How does a small helical protein hold on to a surface that is mostly greasy, yet interrupted by charges and exposed backbone? Nonpolar side chains gain from being covered, while polar groups give up water and need a partner in return. Our site, on the Holliday junction resolvase RuvC from Mucilaginibacter, poses that problem with a hydrophobic helix face, two glutamates, and neighboring strands and loops.

The target sequence: MVILGISIGTRTSGIAIINKRGLIEWRTLSFKNPWSAQKADVIVSSYEHYIKRHRVTVVALKIPPLTHQTTAIMMLLEKLVALFTYHGCMVEYKTKKELKGAVPHARNTRQLLEHAALLYPMIVPKVSKELTNRNKYHHKMAEAVLVAHHSRYRDSVTPG

The starting design, a 91-residue minibinder: SSEKDKKEHEKLLLKLHGLLFYAKIFLRVTDPETIAVLDAAGANYNEKAKKELAELIEELKKEYAGDPDAQAIFKEIEKTAKKIEEAEKKL

Here is the predicted structure of the unmutated complex.
């Protein structure tokens, strides 16, 4: 099982890859161009790159809340689910409420980031500014780490 | 009707399509009959689809009565459907 965790956005997205050895990739992707159909294709191609590179079998997608839903986000979401289906990935969805429920003391995204750094200390160098001050750049990456960590497929197979 | 009015109508249909897809994934819909109604309305929002969607939304409101996030999705779908109805009067 290779799990890709995703927290989508039109300007920034978070990704994380977890396999049997643990967390192997964690990254913020930045897409600075104004929204367009071409930008949607660029974003979709970026996720496809990670699916192919890591031979991803499961996608754990954090669902953006309705209050953040624009036509752009909804279009992107549909395109991504079509991409995951095309590659034969199992798709698991998590809401923000479900992520917060899995982390008893987390009330906001910063506290989710702090918890992700506790679970996976290797991410600390990337999120040091978010941990020590009010930077938000890596918040979606931390959500991606957590949604992948809490996938029901993470513990599904005992080796041999 | 004007080209501006036709474009506004198309925008609203695209918004409805996206909301119905969002509802499908948010609610983790697996029932084939429910999926068929949502997909039909998203693909072609004709009079049959409008009726079937309205009936489905009323059923879902009852099923998800204790879920305020689900109710917010249904409200946005209904609001968008009302805007489409108003836009169609201009065509």
């Amino acid at each position: 099982m290779v799990i890709l965790g995703i927290s989508i956005g039109t300007r920034t997205s978070g990704i994380a890859i977890i396999n049997k050895r643990g967390l192997i990739e964690w990254r913020t992707l930045s897409f600075k161009n104004p929204w367009s159909a071409q930008k949607a294709d660029v974003i979709v191609s970026s996720y496809e790159h990670y699916i192919k590179r890591h031979r991803v079998t499961v996608v754990a997608l954090k669902i953006p809340p309705l209050t953040h839903q624009t036509t752009a986000i909804m279009m992107l979401l549909e395109k991504l689910v079509a991409l995951f289906t095309y590659h034969g990935c199992m798709v698991e969805y998590k809401t923000k409420k479900e992520l917060k429920g899995a982390v008893p003391h987390a009330r906001n995204t910063r506290q989710l980031l702090e918890h992700a750094a506790l679970l996976y200390p290797m991410i600390v160098p990337k999120v040091s500014k978010e941990l020590t001050n009010r930077n938000k750049y890596h918040h979606k990456m931390a959500e991606a780490v957590l949604v992948a960590h809490h996938s029901r497929y993470r513990d599904s197979v005992t080796p041999g | 009707s004007s080209e501006k009015d036709k474009k506004e109508h198309e925008k609203l249909l695209l918004k409805l399509h996206g909301l119905l897809f969002y509802a499908k994934i948010f609610l983790r819909v697996t029932d084939p009959e429910t999926i068929a109604v949502l997909d039909a309305a998203g693909a072609n929002y004709n009079e049959k689809a409008k009726k079937e969607l309205a009936e489905l939304i009323e059923e879902l409101k009852k099923e998800y009565a204790g879920d305020p996030d689900a109710q917010a999705i249904f409200k946005e779908i209904e609001k968008t459907a009302k805007k489409i109805e108003e836009a169609e009067k201009k065509l």

Every structure and outcome here is computed, and nothing comes from an assay. At each step, a script mutates the binder, and we compare the result with the working design, the best one so far.

## Step 1: L19A+I25N

Both mutations lie in the binder's first helix, where Leu19 rests on the target's Met74, and Ile25 on its Leu77 and Tyr93. The pair is strongly disfavored by the calculation, which finds no reliable bound arrangement. Shortening one hydrophobic side chain and making another polar probably strips away useful packing, though we cannot divide the blame.

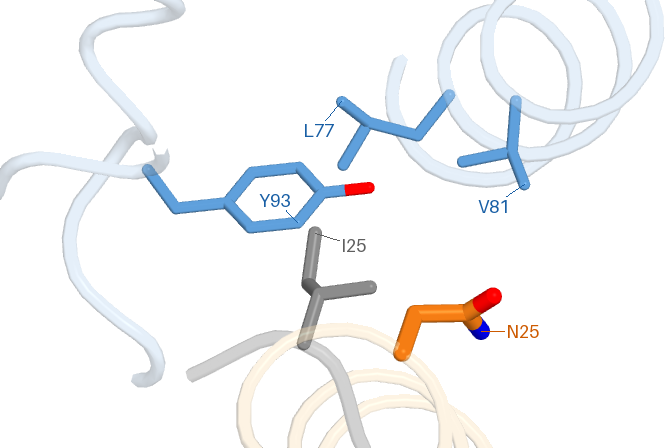
I25N beside the target's Leu77, Val81 and Tyr93, with the old side chain gray, the new one orange and target residues blue. The close-ups each come from a single predicted structure, whose polar contacts are dashed; the text goes by what most predictions agree on, which may be fewer bonds.

## Step 2: G18L

In the same helix, Gly18 only grazes the target's Met74. With leucine here, the design is more likely to bind, by the model. Leu18 lies against the target's Met74, Met75 and Glu78, apparently filling space that glycine left empty, and leucine also suits a helix better. Binder Ile25 gains contact with target Ile63, while binder Arg28 stops leaning on target Tyr93. We carry G18L forward.

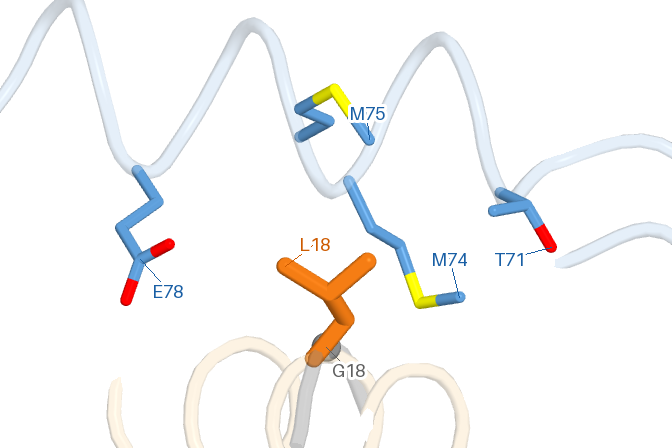
G18L with the target's Thr71, Met74, Met75 and Glu78.

## Step 3: H17N

Next door, the binder's His17 touches the target's Glu78 and hydrogen-bonds to it. Asparagine is predicted to diminish binding sharply. Asn17 hardly reaches the glutamate, suggesting that a shorter side chain cannot make the bond even though it carries a donor.

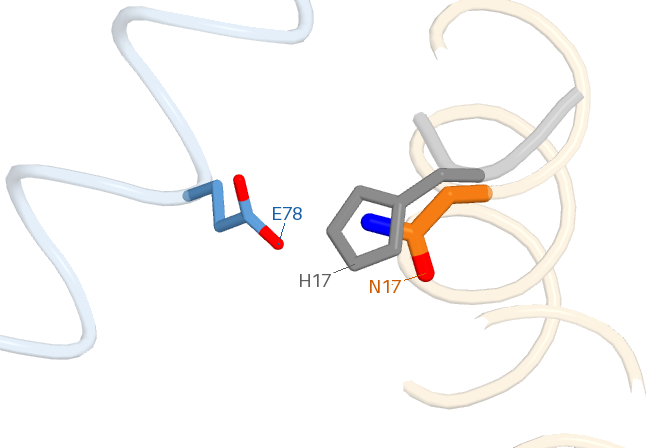
H17N with the target's Glu78.

## Step 4: F21L+R28S

The binder's Phe21 covers the target's Leu77, Glu78 and Val81. Arg28, in the loop after the first helix, hydrogen-bonds to the backbone of target Tyr93 and forms a salt bridge with target Glu98. By the model, this variant is far less likely to bind, and its placement is uncertain. Losing either the broad ring or the long, charged side chain could be responsible.

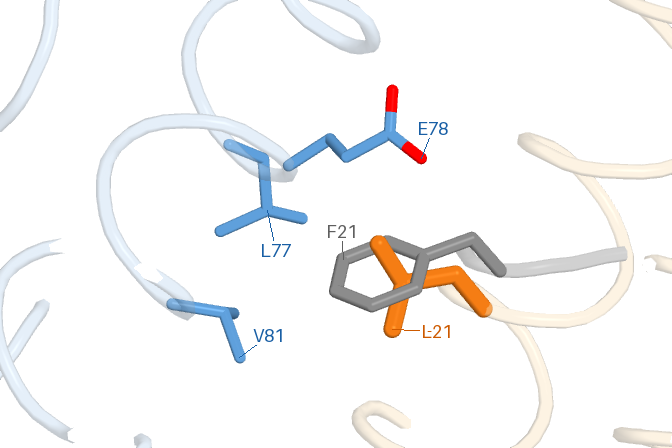
F21L with the target's Leu77, Glu78 and Val81.

## Step 5: F26Y+A72M

Phe26, on the binder's first helix, sits against the target's Thr95, while Ala72, on its fourth, just brushes the target's Leu66. The calculation favors this pair. Tyr26 still sits on Thr95 and Met72 still only brushes Leu66, so the contacts explain neither the gain nor which mutation supplies it. Both join the working design.

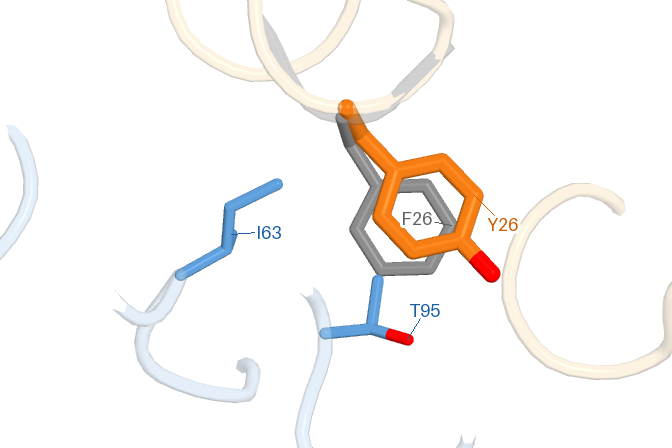
F26Y with the target's Ile63 and Thr95.

## Step 6: H17K+I73Y

Binder His17 supplies the hydrogen bond to target Glu78, and Ile73, on the binder's fourth helix, rests on target Leu66. Together, the mutations are predicted to diminish binding greatly. Yet Lys17 forms a salt bridge with Glu78, Tyr73 keeps the Leu66 contact, and binder Tyr22 gains one with target Gln69. The cost may lie in lysine's flexibility or tyrosine's bulk, but the contacts do not reveal it.

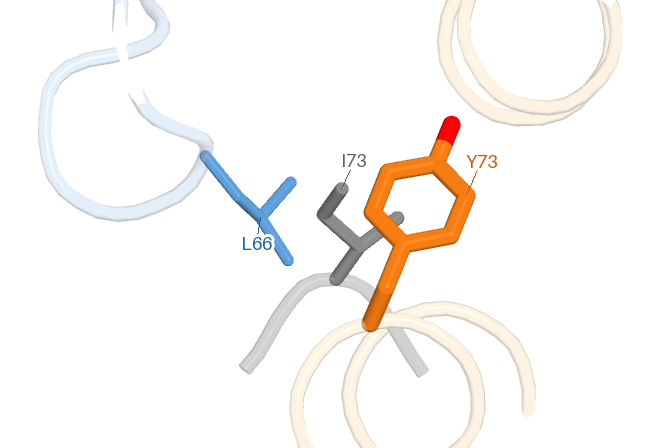
I73Y with the target's Leu66.

## Step 7: A87V

Ala87 lies late in the binder's fourth helix and has no lasting contact with the target. Valine leaves predicted binding about the same. It too stays clear of the interface, although binder Ile25 loses touch with target Leu77. We keep alanine.

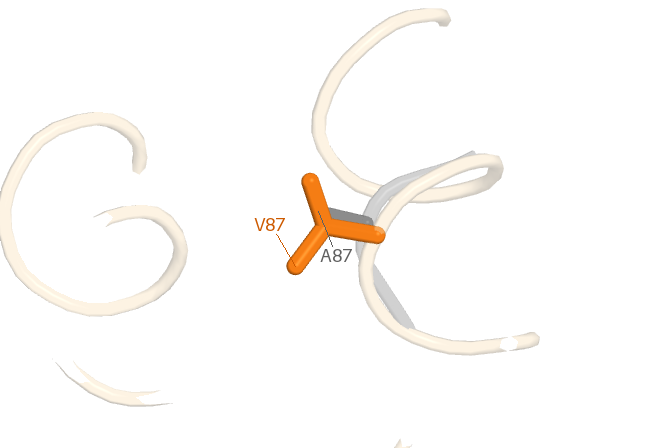
A87V, with no target residue close enough to draw.

## Step 8: L18Y+R28I

Binder Leu18 covers the target's Met74, Met75 and Glu78, and binder Arg28 links to the target's Tyr93 backbone and Glu98. The calculation heavily disfavors this combination and cannot place it with confidence. Isoleucine's side chain can make neither of arginine's polar bonds, and tyrosine may fit poorly, but the two effects are mixed here.

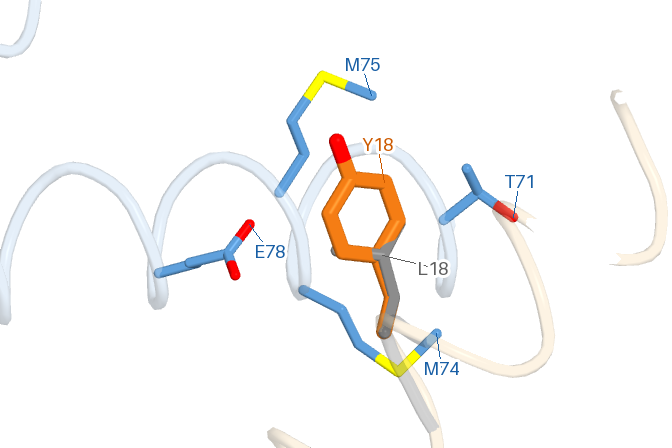
L18Y, laid onto the earlier design's pose, with the target's Thr71, Met74, Met75 and Glu78.

## Step 9: L18G+Y26F

These reversions replace binder Leu18, on the target's methionines and Glu78, and binder Tyr26, on its Thr95. The result is much less likely to bind, by the model. Phe26 retains Thr95, but Gly18 scarcely meets Met74, and binder Tyr22 trades target Met74 for Gln69. Reopening the gap at position 18 fits step 2, although Y26F may contribute.

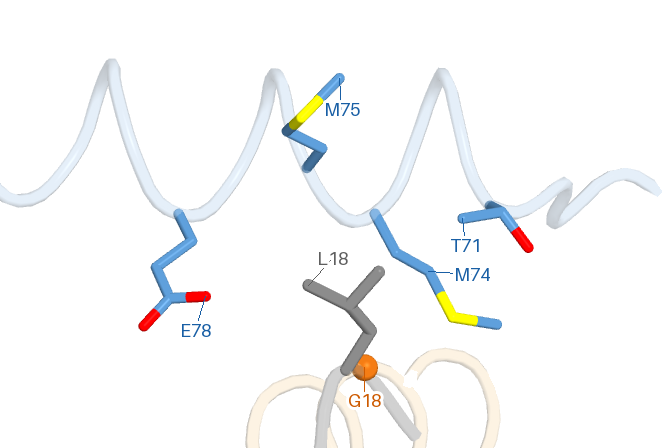
L18G with the target's Thr71, Met74, Met75 and Glu78.

## Step 10: F21E

We return to the binder's Phe21, spread over the target's Leu77, Glu78 and Val81. A large drop in binding is predicted for glutamate. The ring's packing is gone, and Glu21 brings a negative charge close to Glu78, so lost hydrophobic cover and repulsion probably act together.

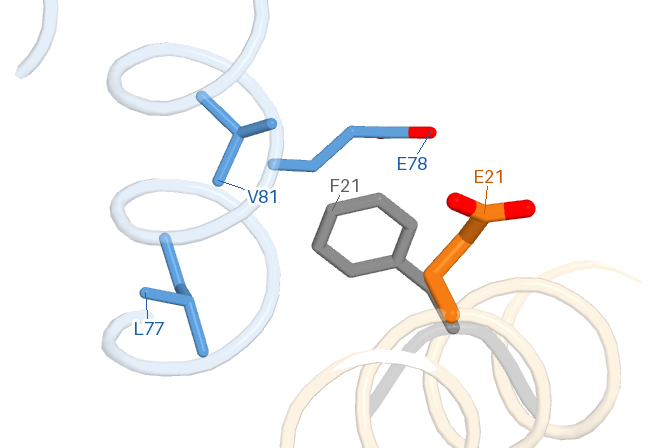
F21E with the target's Leu77, Glu78 and Val81.

## Step 11: L18P+M72W

Binder Leu18 sits on the target's methionines and Glu78, whereas binder Met72 only skims target Leu66. This pair is strongly disfavored by the calculation, and no dependable complex emerges. Proline lacks the backbone NH that a helix needs, making it a natural suspect, though the bulky tryptophan is not tested separately.

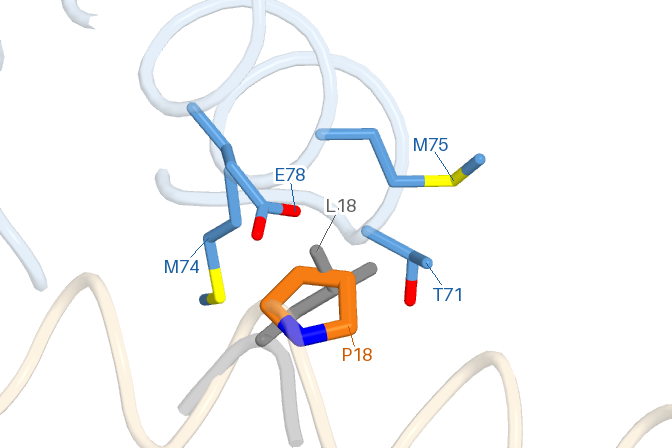
L18P with the target's Thr71, Met74, Met75 and Glu78.

## Step 12: F21Y

This mutation adds just a hydroxyl to the binder ring that covers the target's Leu77, Glu78 and Val81. By the model, the design becomes far less likely to bind. Tyr21 touches the same residues, so the contacts give no explanation. Perhaps the hydroxyl crowds the patch or loses water without finding a partner.

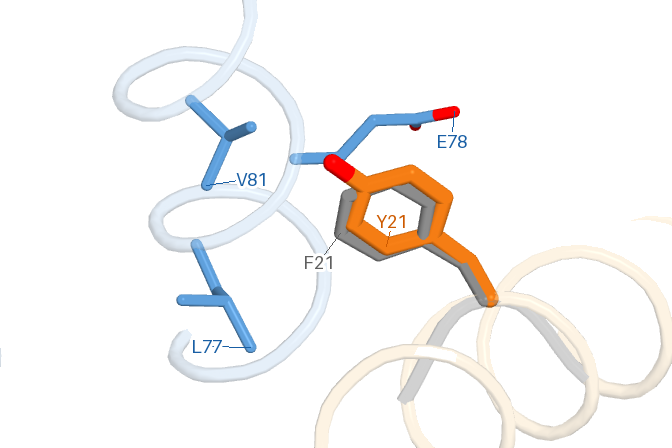
F21Y with the target's Leu77, Glu78 and Val81.

## Step 13: L18Y

Now tyrosine alone replaces the binder leucine that lies on the target's Met74, Met75 and Glu78. It is predicted to diminish binding. Tyr18 keeps those partners, but binder Leu19 loses target Met74 and binder Ile25 loses target Ile63, as though the larger ring nudges the helix out of place. The loss is milder than in step 8, suggesting that R28I added harm there.

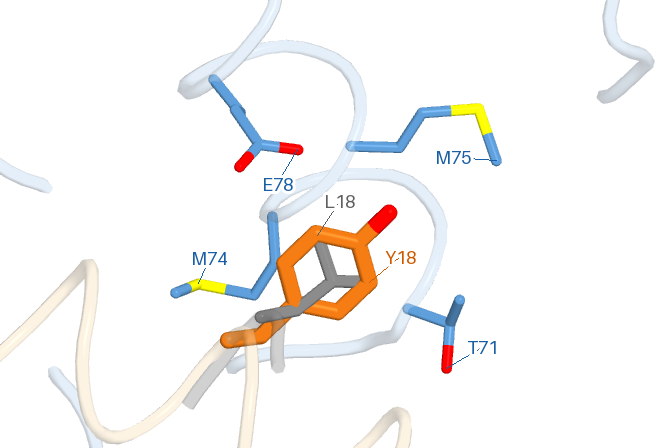
L18Y with the target's Thr71, Met74, Met75 and Glu78.

## Step 14: R28K

Binder Arg28 bonds to the backbone of target Tyr93 and pairs with target Glu98. The calculation has no real preference between arginine and lysine. Lys28 preserves both interactions and also leans on Tyr93, so a long, positive side chain seems to be what counts. Arginine stays in the working design.

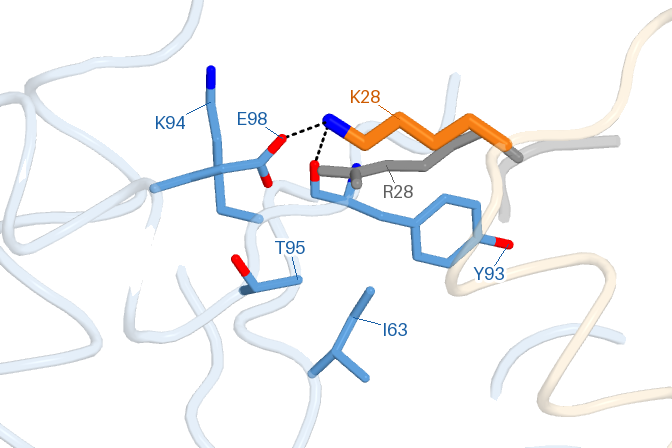
R28K with target residues including Tyr93, Lys94, Thr95 and Glu98.

## Step 15: L18K

Binder Leu18 touches the target's acidic Glu78 as well as Met74 and Met75. Lysine here makes the design much less likely to bind, by the model. Lys18 contacts both methionines and forms a salt bridge with Glu78, while binder Tyr22 loses target Met74. The new ion pair probably cannot repay the cost of putting a charge on this greasy patch.

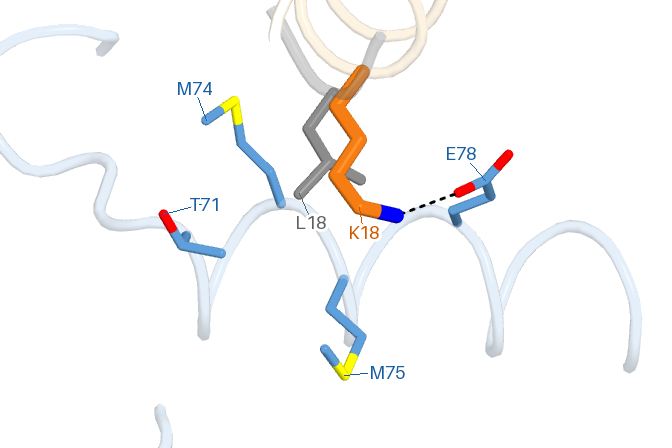
L18K with the target's Thr71, Met74, Met75 and Glu78.

## Step 16: L14H+L19N

In the working design's first helix, Leu14 makes glancing contact with the target's Met75, and Leu19 rests on its Met74. The calculation disfavors the pair. His14 settles against Met75, but Asn19 leaves Met74 and only grazes target Gln69. Uncovering Met74 is a plausible cause, although neither mutation is isolated.

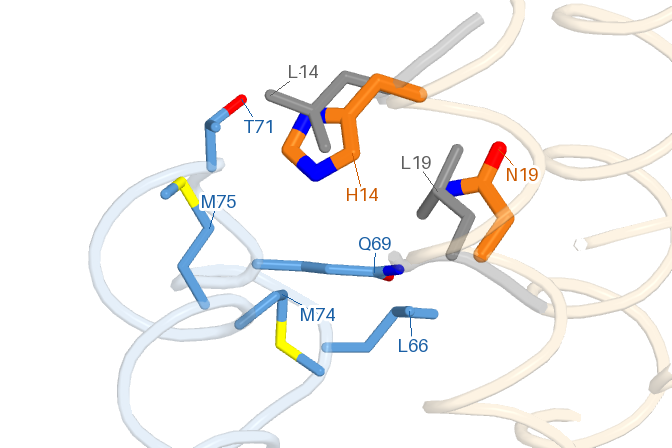
L14H+L19N with the target's Leu66, Gln69, Thr71, Met74 and Met75.

## Step 17: L18Y+M72H

Binder Leu18 covers the target's methionines and Glu78, while binder Met72 hardly meets target Leu66. These mutations are predicted to diminish binding. Tyr18 touches the target's Thr71, Met74 and Met75 but no longer Glu78, and His72 now rests on Leu66. Since L18Y alone is also disfavored, the added histidine contact apparently fails to offset it.

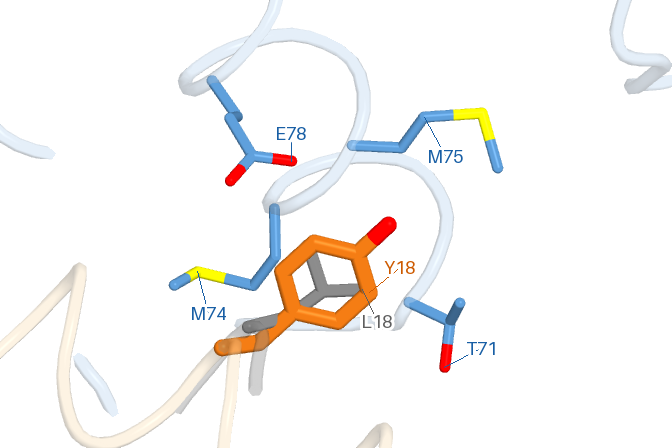
L18Y with the target's Thr71, Met74, Met75 and Glu78.

## What this target asks of a binder

The best design is the one from step 5, carrying G18L+F26Y+A72M. The model places it confidently and finds it far more likely to bind than the starting design.

Its sequence: SSEKDKKEHEKLLLKLHLLLFYAKIYLRVTDPETIAVLDAAGANYNEKAKKELAELIEELKKEYAGDPDAQMIFKEIEKTAKKIEEAEKKL

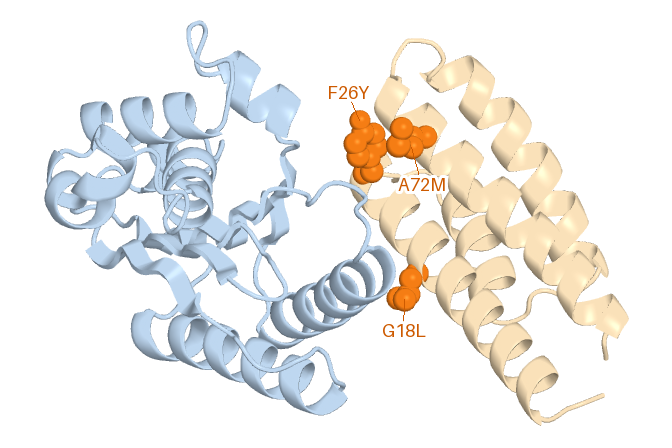
The whole final complex, with the target pale blue, the binder pale orange and side chains that differ from the start as orange spheres.

The predictions favor a hydrophobic face on the binder's first helix, with closely fitted side chains. The clearest preferences are leucine at 18, over the target's Met74 and Met75, and phenylalanine at 21, over its Leu77 and Val81. Binder Leu19 and Ile25 extend that face, though they are changed only in pairs. Binder Tyr22, never mutated, covers the target's Ile63, Leu66 and Met74 and hydrogen-bonds to its Pro64 backbone, while binder Ile73 also rests on Leu66. The binder's Tyr26 and Met72 are favored together, for reasons that remain unclear.

Around this core, the calculation favors polar groups with enough reach: histidine at binder position 17 for the target's Glu78, and arginine or lysine at 28 for its Glu98 and Tyr93 backbone. It argues against a gap, a tyrosine or a lysine at 18, an acid or an added hydroxyl at 21, and the shorter asparagine at 17. On this surface, a new salt bridge is not enough to improve predicted binding when it replaces a well-fitted hydrophobic side chain.